# Mutating a minibinder against a Streptosporangiales carrier domain

The target is a carrier domain-containing protein from Streptosporangiales, and the sequence used here may be one domain of it. The site is a mostly helical surface with an adjoining loop, mixing small and hydrophobic side chains with charged ones.

Target sequence: MDQRTIEDLIIELVARDIRTDPESLRDRLEQTGDELPIDSLLAAEVVARLEAQCGVKLPTTAETARALRSVRDFAAIVLDLITAAARDQRVREGA

Starting binder: MSEKLKRRIKEVEIFFGEPDGYFINFIEKKLKEGASKEEIIEALLEEKREKLEKRGISEETKETFLDIMKRFLENLLSQ

Predicted complex (target, then binder):
């Protein structure tokens, strides 16, 4: 799974909830510098759904709270977590 | 309270849609009164639960939001 795939997943989740098509949302994000058009209720829902779908647990730091306003930064956090989980699994198997 | 902690609280305020300074003022007051971190977190969560209930937010959405909020507050106030 790569950065673009995770960005697309986030875009699909948000687009579904705000009732717009994903390509229109992507165009809007390009105009707004990747800022997700979500309120706090939707933000929490997206976090929960991404954690479930990707099998990760987001770090609940202030830095994460700030980053989740950007589709790019949000996806980067999720990608880092997926990558770390895959590496940790290989290390455990080799131990 | 340190300026670093205040900046971190502000980011969490914005994420959860709280009025500017609300968490900072609430937490600072409760800490000065000797409240435990657990007491502060539960008070904030209960107040938010009441606000969500008044808005008619479904139980499922409310529980999801409060679980996420609790995780952020616990990290914010942990040592």
């Amino acid at each position: 799974m790569d950065q673009r795939t995770i960005e697309d997943l986030i875009i699909e989740l948000v687009a579904r909830d705000i009732r717009t098509d994903p390509e229109s949302l992507r165009d809007r994000l390009e105009q707004t510098g990747d800022e997700l058009p979500i309120d706090s209720l939707l933000a929490a829902e997206v976090v929960a759904r991404l954690e479930a779908q990707c099998g990760v647990k987001l770090p609940t730091t202030a830095e994460t709270a700030r980053a989740l306003r950007s589709v790019r930064d949000f996806a980067a956090i999720v990608l880092d977590l997926i990558t770390a989980a895959a590496r940790d699994q290989r290390v455990r198997e080799g131990a | 309270m340190s300026e670093k902690l205040k900046r971190r609280i502000k980011e969490v305020e914005i994420f959860f849609g709280e009025p500017d300074g609300y968490f900072i003022n609430f937490i600072e007051k409760k800490l000065k009164e000797g409240a435990s971190k657990e007491e502060i977190i539960e008070a904030l969560l209960e107040e938010k639960r009441e606000k969500l209930e008044k808005r008619g937010i479904s139980e499922e959405t409310k529980e999801t939001f409060l679980d996420i909020m609790k995780r952020f507050l616990e990290n914010l106030l942990s040592q």

The 79-residue binder faces the site mainly with helices 1 and 4. Every structure here is modelled, and every verdict on binding is a prediction from that model rather than a measurement. Each mutant is built on and compared with the incumbent, the best design so far.

## F15V

Binder Phe15, on helix 1, rests against target Ala43, Ala65 and Leu68. When it comes to F15V, predicted binding gets worse. Valine keeps the target's Ala65 and Leu68 but loses Ala43, and is probably too short to fill this hydrophobic patch.

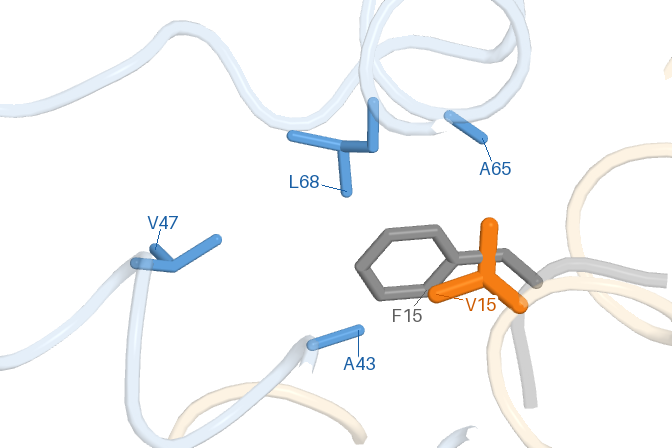
F15V near target Ala43, Val47, Ala65 and Leu68, with the old side chain gray, the new one orange and target residues blue. Here and below, any dashes link polar atoms that lie close in one sampled model; the text follows the consensus of the predictions, so the two can differ.

## E11N

Binder Glu11, also on helix 1, touches target Ala62 and Arg66 and forms a salt bridge with Arg69. The E11N variant is predicted to bind less tightly than the incumbent. Asparagine retains the packing but cannot form the bridge, suggesting that negative charge helps beside these arginines.

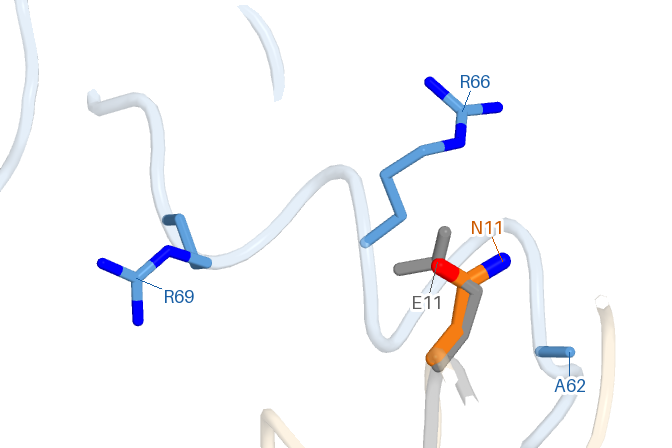
E11N near target Ala62, Arg66 and Arg69.

## I68L

Binder Ile68, on helix 4, sits against target Ala44. In silico, I68L should raise affinity. Leucine reaches target Val47 as well, and binder Thr64 now meets Ala44. Moving the branch farther from the backbone probably improves the fit, and leucine also suits helices well. I68L joins the incumbent.

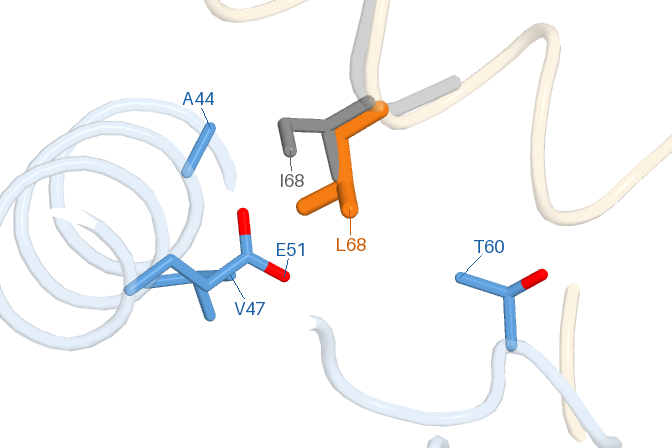
I68L near target Ala44, Val47, Glu51 and Thr60.

## N75H

Binder Asn75, late in helix 4, lies against target loop residues Thr60 and Thr61. With N75H, computed binding comes out about equal to the incumbent's. Histidine touches the same threonines, so its ring appears to add nothing. Asn75 stays.

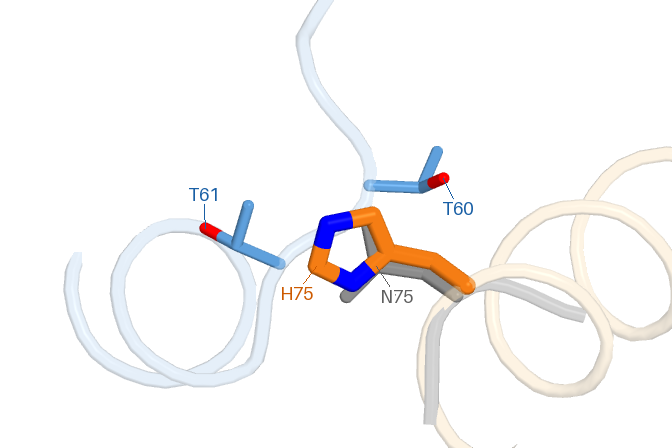
N75H near target Thr60 and Thr61.

## T64L

Binder Thr64, on helix 4, contacts target Ala44. T64L has little effect on predicted binding. Leucine moves over to target Glu45 and Ala48, and binder Thr61 gains a hydrogen bond to Glu45, but binder Leu68 loses target Val47. Gains and losses may cancel, and Thr64 stays.

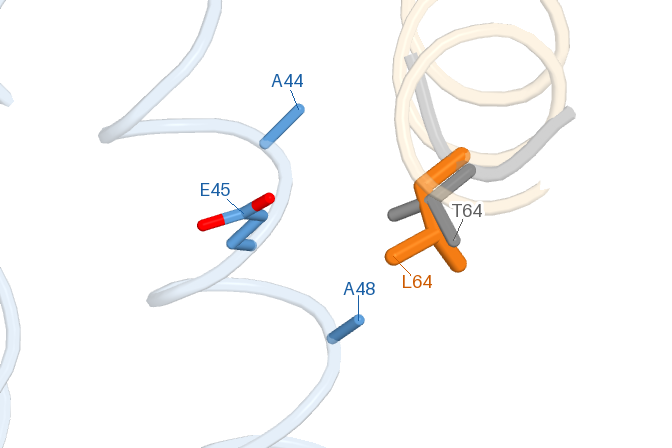
T64L near target Ala44, Glu45 and Ala48.

## F72Y + N75P

On binder helix 4, Phe72 covers target Thr60, Thr61, Thr64 and Ala65, while Asn75 touches Thr60 and Thr61. Owing to F72Y + N75P, the modelled complex weakens sharply. The binder shifts: Tyr72 keeps only target Thr60, Pro75 makes no lasting contact, and helix 1 loses packing too. A hydroxyl may fit poorly in this snug spot, and proline disrupts helices, so either could be responsible.

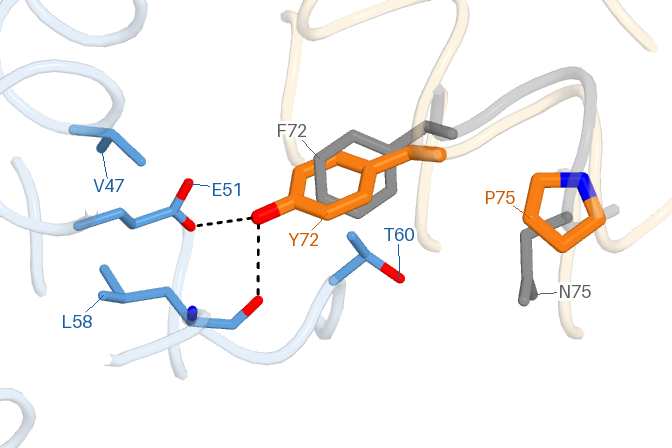
F72Y + N75P near target Val47, Glu51, Leu58 and Thr60, with the old binder laid onto the new pose.

## L68V + R71E

Binder Leu68 contacts target Ala44 and Val47. Binder Arg71, a turn further along, bridges to target Glu51, lies against Thr60 and the like-charged Lys57, and hydrogen-bonds to the Leu58 backbone. Its own backbone bonds to Thr60. For L68V + R71E, predicted binding gets much worse.

Val68 loses target Val47, and binder Thr64 leaves Ala44. Glu71 pairs with target Lys57 and keeps Thr60, but gives up Glu51 and Leu58. The new salt bridge does not rescue the mutant, though this pair alone cannot show which loss matters more.

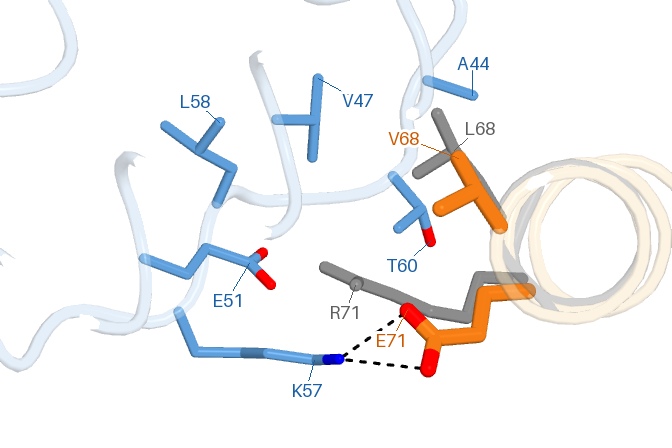
L68V + R71E near target Ala44, Val47, Glu51, Lys57, Leu58 and Thr60.

## E46K + D67R

Neither binder Glu46, on helix 3, nor Asp67, on helix 4, is in sustained contact with the target. The E46K + D67R variant is expected to bind about as tightly as the incumbent. The new side chains also stay clear, which likely explains why both charge reversals are tolerated. Neither is kept.

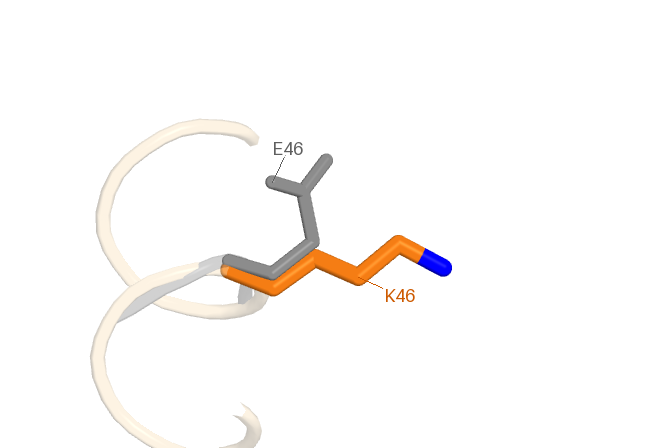
E46K, with no target residue close enough to be drawn.

## R8Q

Binder Arg8, on helix 1, leans on target Ala62. In silico, R8Q should increase affinity. Glutamine touches the same alanine, so the contacts do not explain the gain. Removing positive charge near the target's Arg66 and Arg69 is one possibility. R8Q is carried forward alongside I68L.

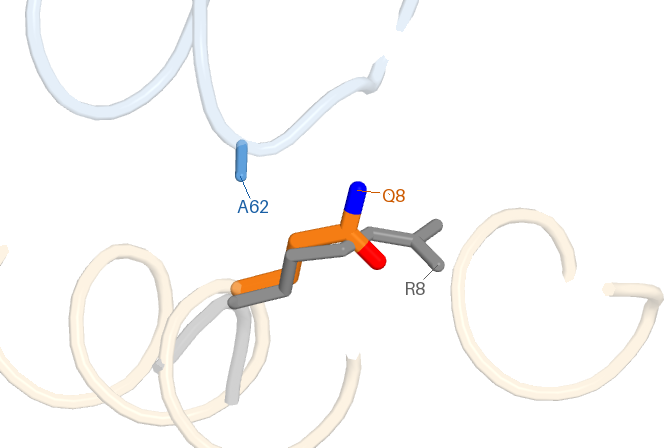
R8Q near target Ala62.

## L68V

Binder Leu68, which spans target Ala44 and Val47, now changes alone. With L68V, predicted binding comes out far weaker than the incumbent's. Valine again misses Val47, and binder Thr64 loses Ala44. It seems too short here, even compared with isoleucine. This mutation could account for the earlier L68V + R71E result, leaving the cost of R71E unknown.

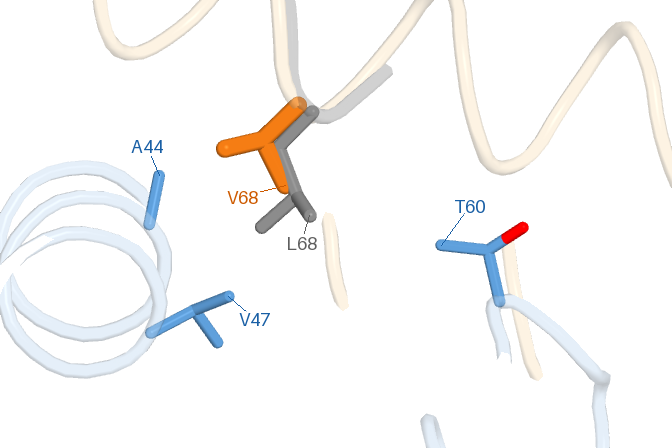
L68V near target Ala44, Val47 and Thr60.

## T64L on the Gln8 background

Binder Thr64 still touches target Ala44. T64L leaves predicted binding essentially unchanged. Leucine again meets target Glu45 and Ala48, while binder Thr61 engages Glu45 and binder Phe16 packs against Ser40. In exchange, binder Leu68 loses target Val47 and Glu11 loses its bridge to Arg69. This looks like another even trade, and Thr64 remains.

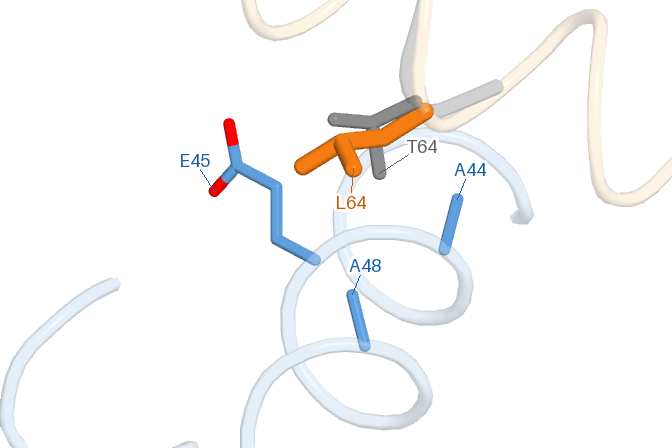
T64L near target Ala44, Glu45 and Ala48.

## E60R

Binder Glu60, early in helix 4, has no persistent target partner. After E60R, the modelled complex stays about as stable as before. Arginine forms a salt bridge with target Glu45, but an exposed ion pair competes with water and may be worth little. The mutation is not kept.

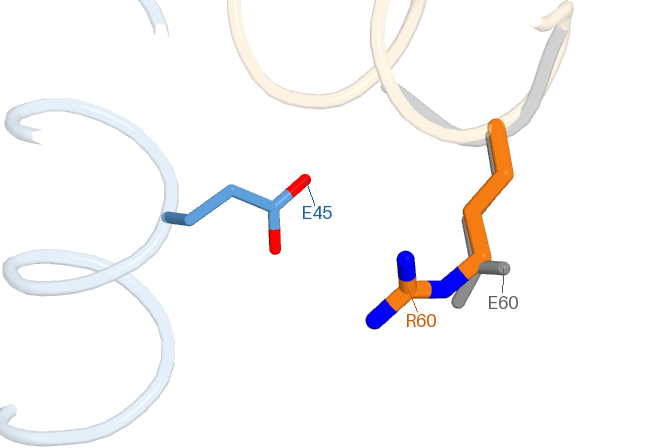
E60R near target Glu45.

## F15Y + F16Y

Binder Phe15 contacts target Ala43, Ala65 and Leu68, and the backbone of binder Phe16 hydrogen-bonds to target Ser40. For F15Y + F16Y, predicted binding gets worse. Tyr15 keeps the old partners and adds Ser40, while Tyr16 touches Ser40 without the hydrogen bond. Binder Glu11 also loses its bridge to target Arg69. The hydroxyls may nudge helix 1 out of place, but their effects cannot be separated.

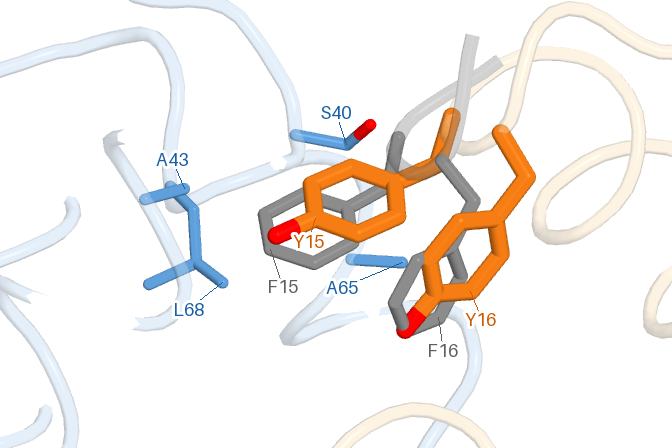
F15Y + F16Y near target Ser40, Ala43, Ala65 and Leu68.

## L5F + T61K

Binder Leu5, on helix 1, lies away from the interface, and binder Thr61, on helix 4, only grazes target Leu41. The L5F + T61K variant is predicted to bind about as tightly as the incumbent. Phe5 remains out of contact and Lys61 merely brushes target Leu41 and Glu45, consistent with peripheral roles. The incumbent stands.

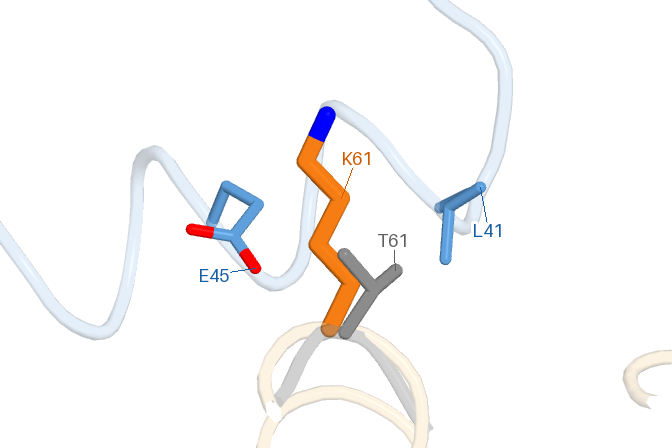
T61K near target Leu41 and Glu45.

## Q8F + R71N

Binder Gln8 touches target Ala62, while binder Arg71 links target Glu51 with Lys57, Leu58 and Thr60. In silico, Q8F + R71N should lower affinity greatly. Phe8 adds target Thr61, but Asn71 retains only its backbone bond to Thr60. Binder Asn75 gains hydrogen bonds to Thr60, yet it and Phe72 lose target Thr61, and Phe15 loses Ala65. Dismantling the arginine's network is a plausible cause, though the bulky Phe8 may contribute.

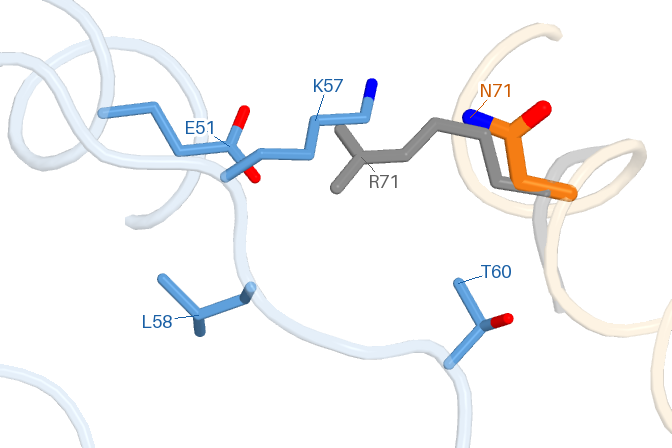
R71N near target Glu51, Lys57, Leu58 and Thr60.

## Q8T

Binder Gln8, resting on target Ala62, changes alone this time. With Q8T, computed binding comes out weaker than the incumbent's. Threonine scarcely reaches Ala62, and the Glu11 bridge to target Arg69 disappears. Binder Asn75 trades packing on target Thr61 for a bond to the Thr60 backbone. Being neutral is apparently not enough at position 8, where length or helix preference may also count.

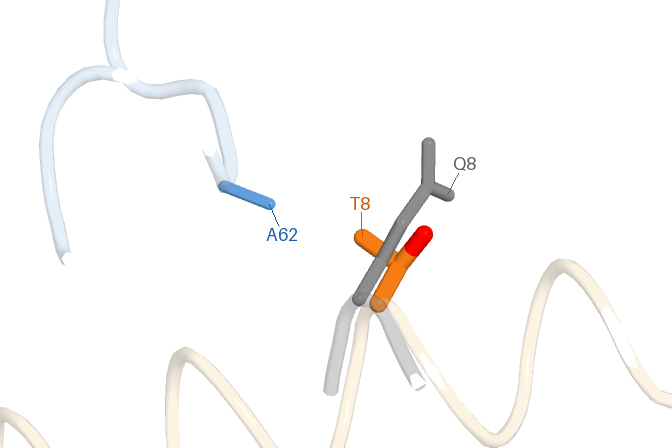
Q8T near target Ala62.

## F15L + T61K

Binder Phe15 lies on target Ala43, Ala65 and Leu68, and binder Thr61 skims target Leu41. F15L + T61K improves predicted binding. Leu15 keeps target Ala65 and Leu68, Lys61 just brushes Glu45, and binder Asn75 loses target Thr61.

These contacts do not explain the gain, since Val15 had the same partners and fared worse. Leucine may fill the space better than valine while suiting the helix. T61K made no evident difference alongside L5F, which hints at F15L, but neither is tested alone. Both join the incumbent.

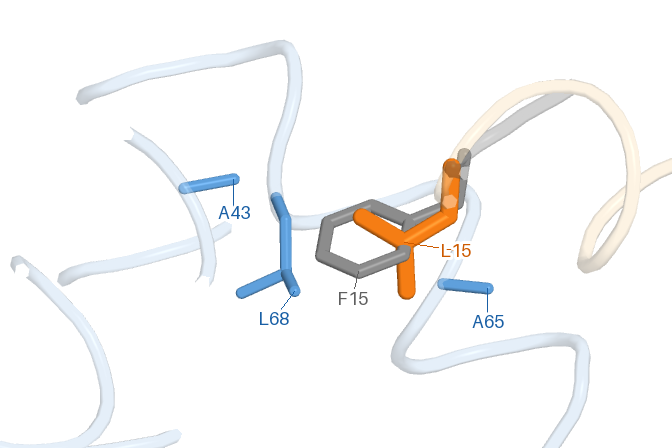
F15L near target Ala43, Ala65 and Leu68.

## F65D

Binder Phe65, on helix 4, covers target Ser40, Leu41 and Ala44. Owing to F65D, the modelled complex weakens. Aspartate hydrogen-bonds to Ser40 and still touches Leu41 but loses Ala44, while binder Phe16 settles against Ser40. The new bond probably cannot repay the cost of replacing hydrophobic cover with a charge.

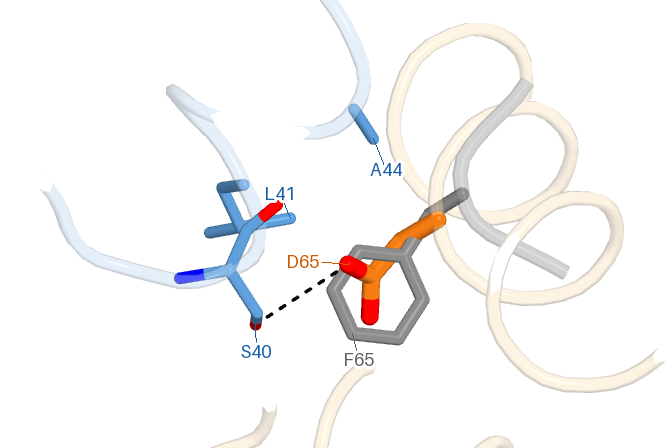
F65D near target Ser40, Leu41 and Ala44.

## K61D + L68M

Binder Lys61 lightly touches target Glu45, and binder Leu68 sits on target Ala44 and Val47. When it comes to K61D + L68M, predicted binding gets worse. Asp61 puts a negative charge near Glu45, while Met68 keeps both of leucine's partners. Repulsion, methionine's greater flexibility or both could be responsible.

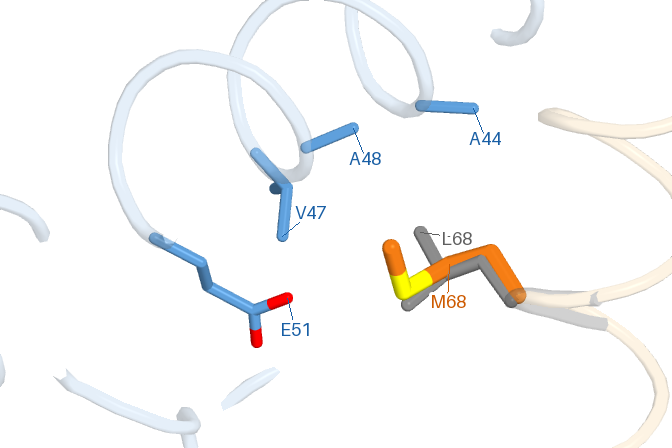
L68M near target Ala44, Val47, Ala48 and Glu51.

## The final design

The best design carries R8Q + F15L + T61K + I68L. It is predicted to bind far better than the starting binder, and its interface is modelled with confidence.

Final binder: MSEKLKRQIKEVEILFGEPDGYFINFIEKKLKEGASKEEIIEALLEEKREKLEKRGISEEKKETFLDLMKRFLENLLSQ

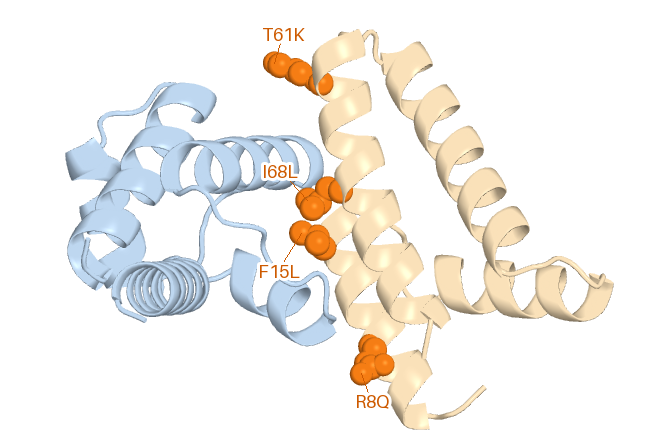
The final complex, with the target pale blue, the binder pale orange and side chains that differ from the start as orange spheres.

## What this target wants

The predictions favor a hydrophobic center built from binder helices 1 and 4. The clearest preference is leucine at position 68, reaching target Ala44 and Val47. Leucine or phenylalanine suits position 15, over target Ala65 and Leu68, with leucine present in the best design. Phe65 covers target Ser40, Leu41 and Ala44, and Phe72 covers target Thr60, Thr61, Thr64 and Ala65.

Around that center, the models favor glutamine at binder position 8 beside target Ala62, and glutamate at 11, which finally bridges to both target Arg66 and Arg69. Arg71, tying target Glu51 to the loop, looks worth keeping, although it and Phe72 are only ever changed alongside other mutations. Extra contacts from binder positions 60 and 64 bring no predicted gain.

The predictions argue against valine at binder positions 15 or 68, threonine at 8, aspartate at 65 and removing the charge at 11. Tyrosine at 15, 16 or 72, proline at 75, aspartate at 61 and methionine at 68 also call for caution, though that evidence comes only from paired mutations.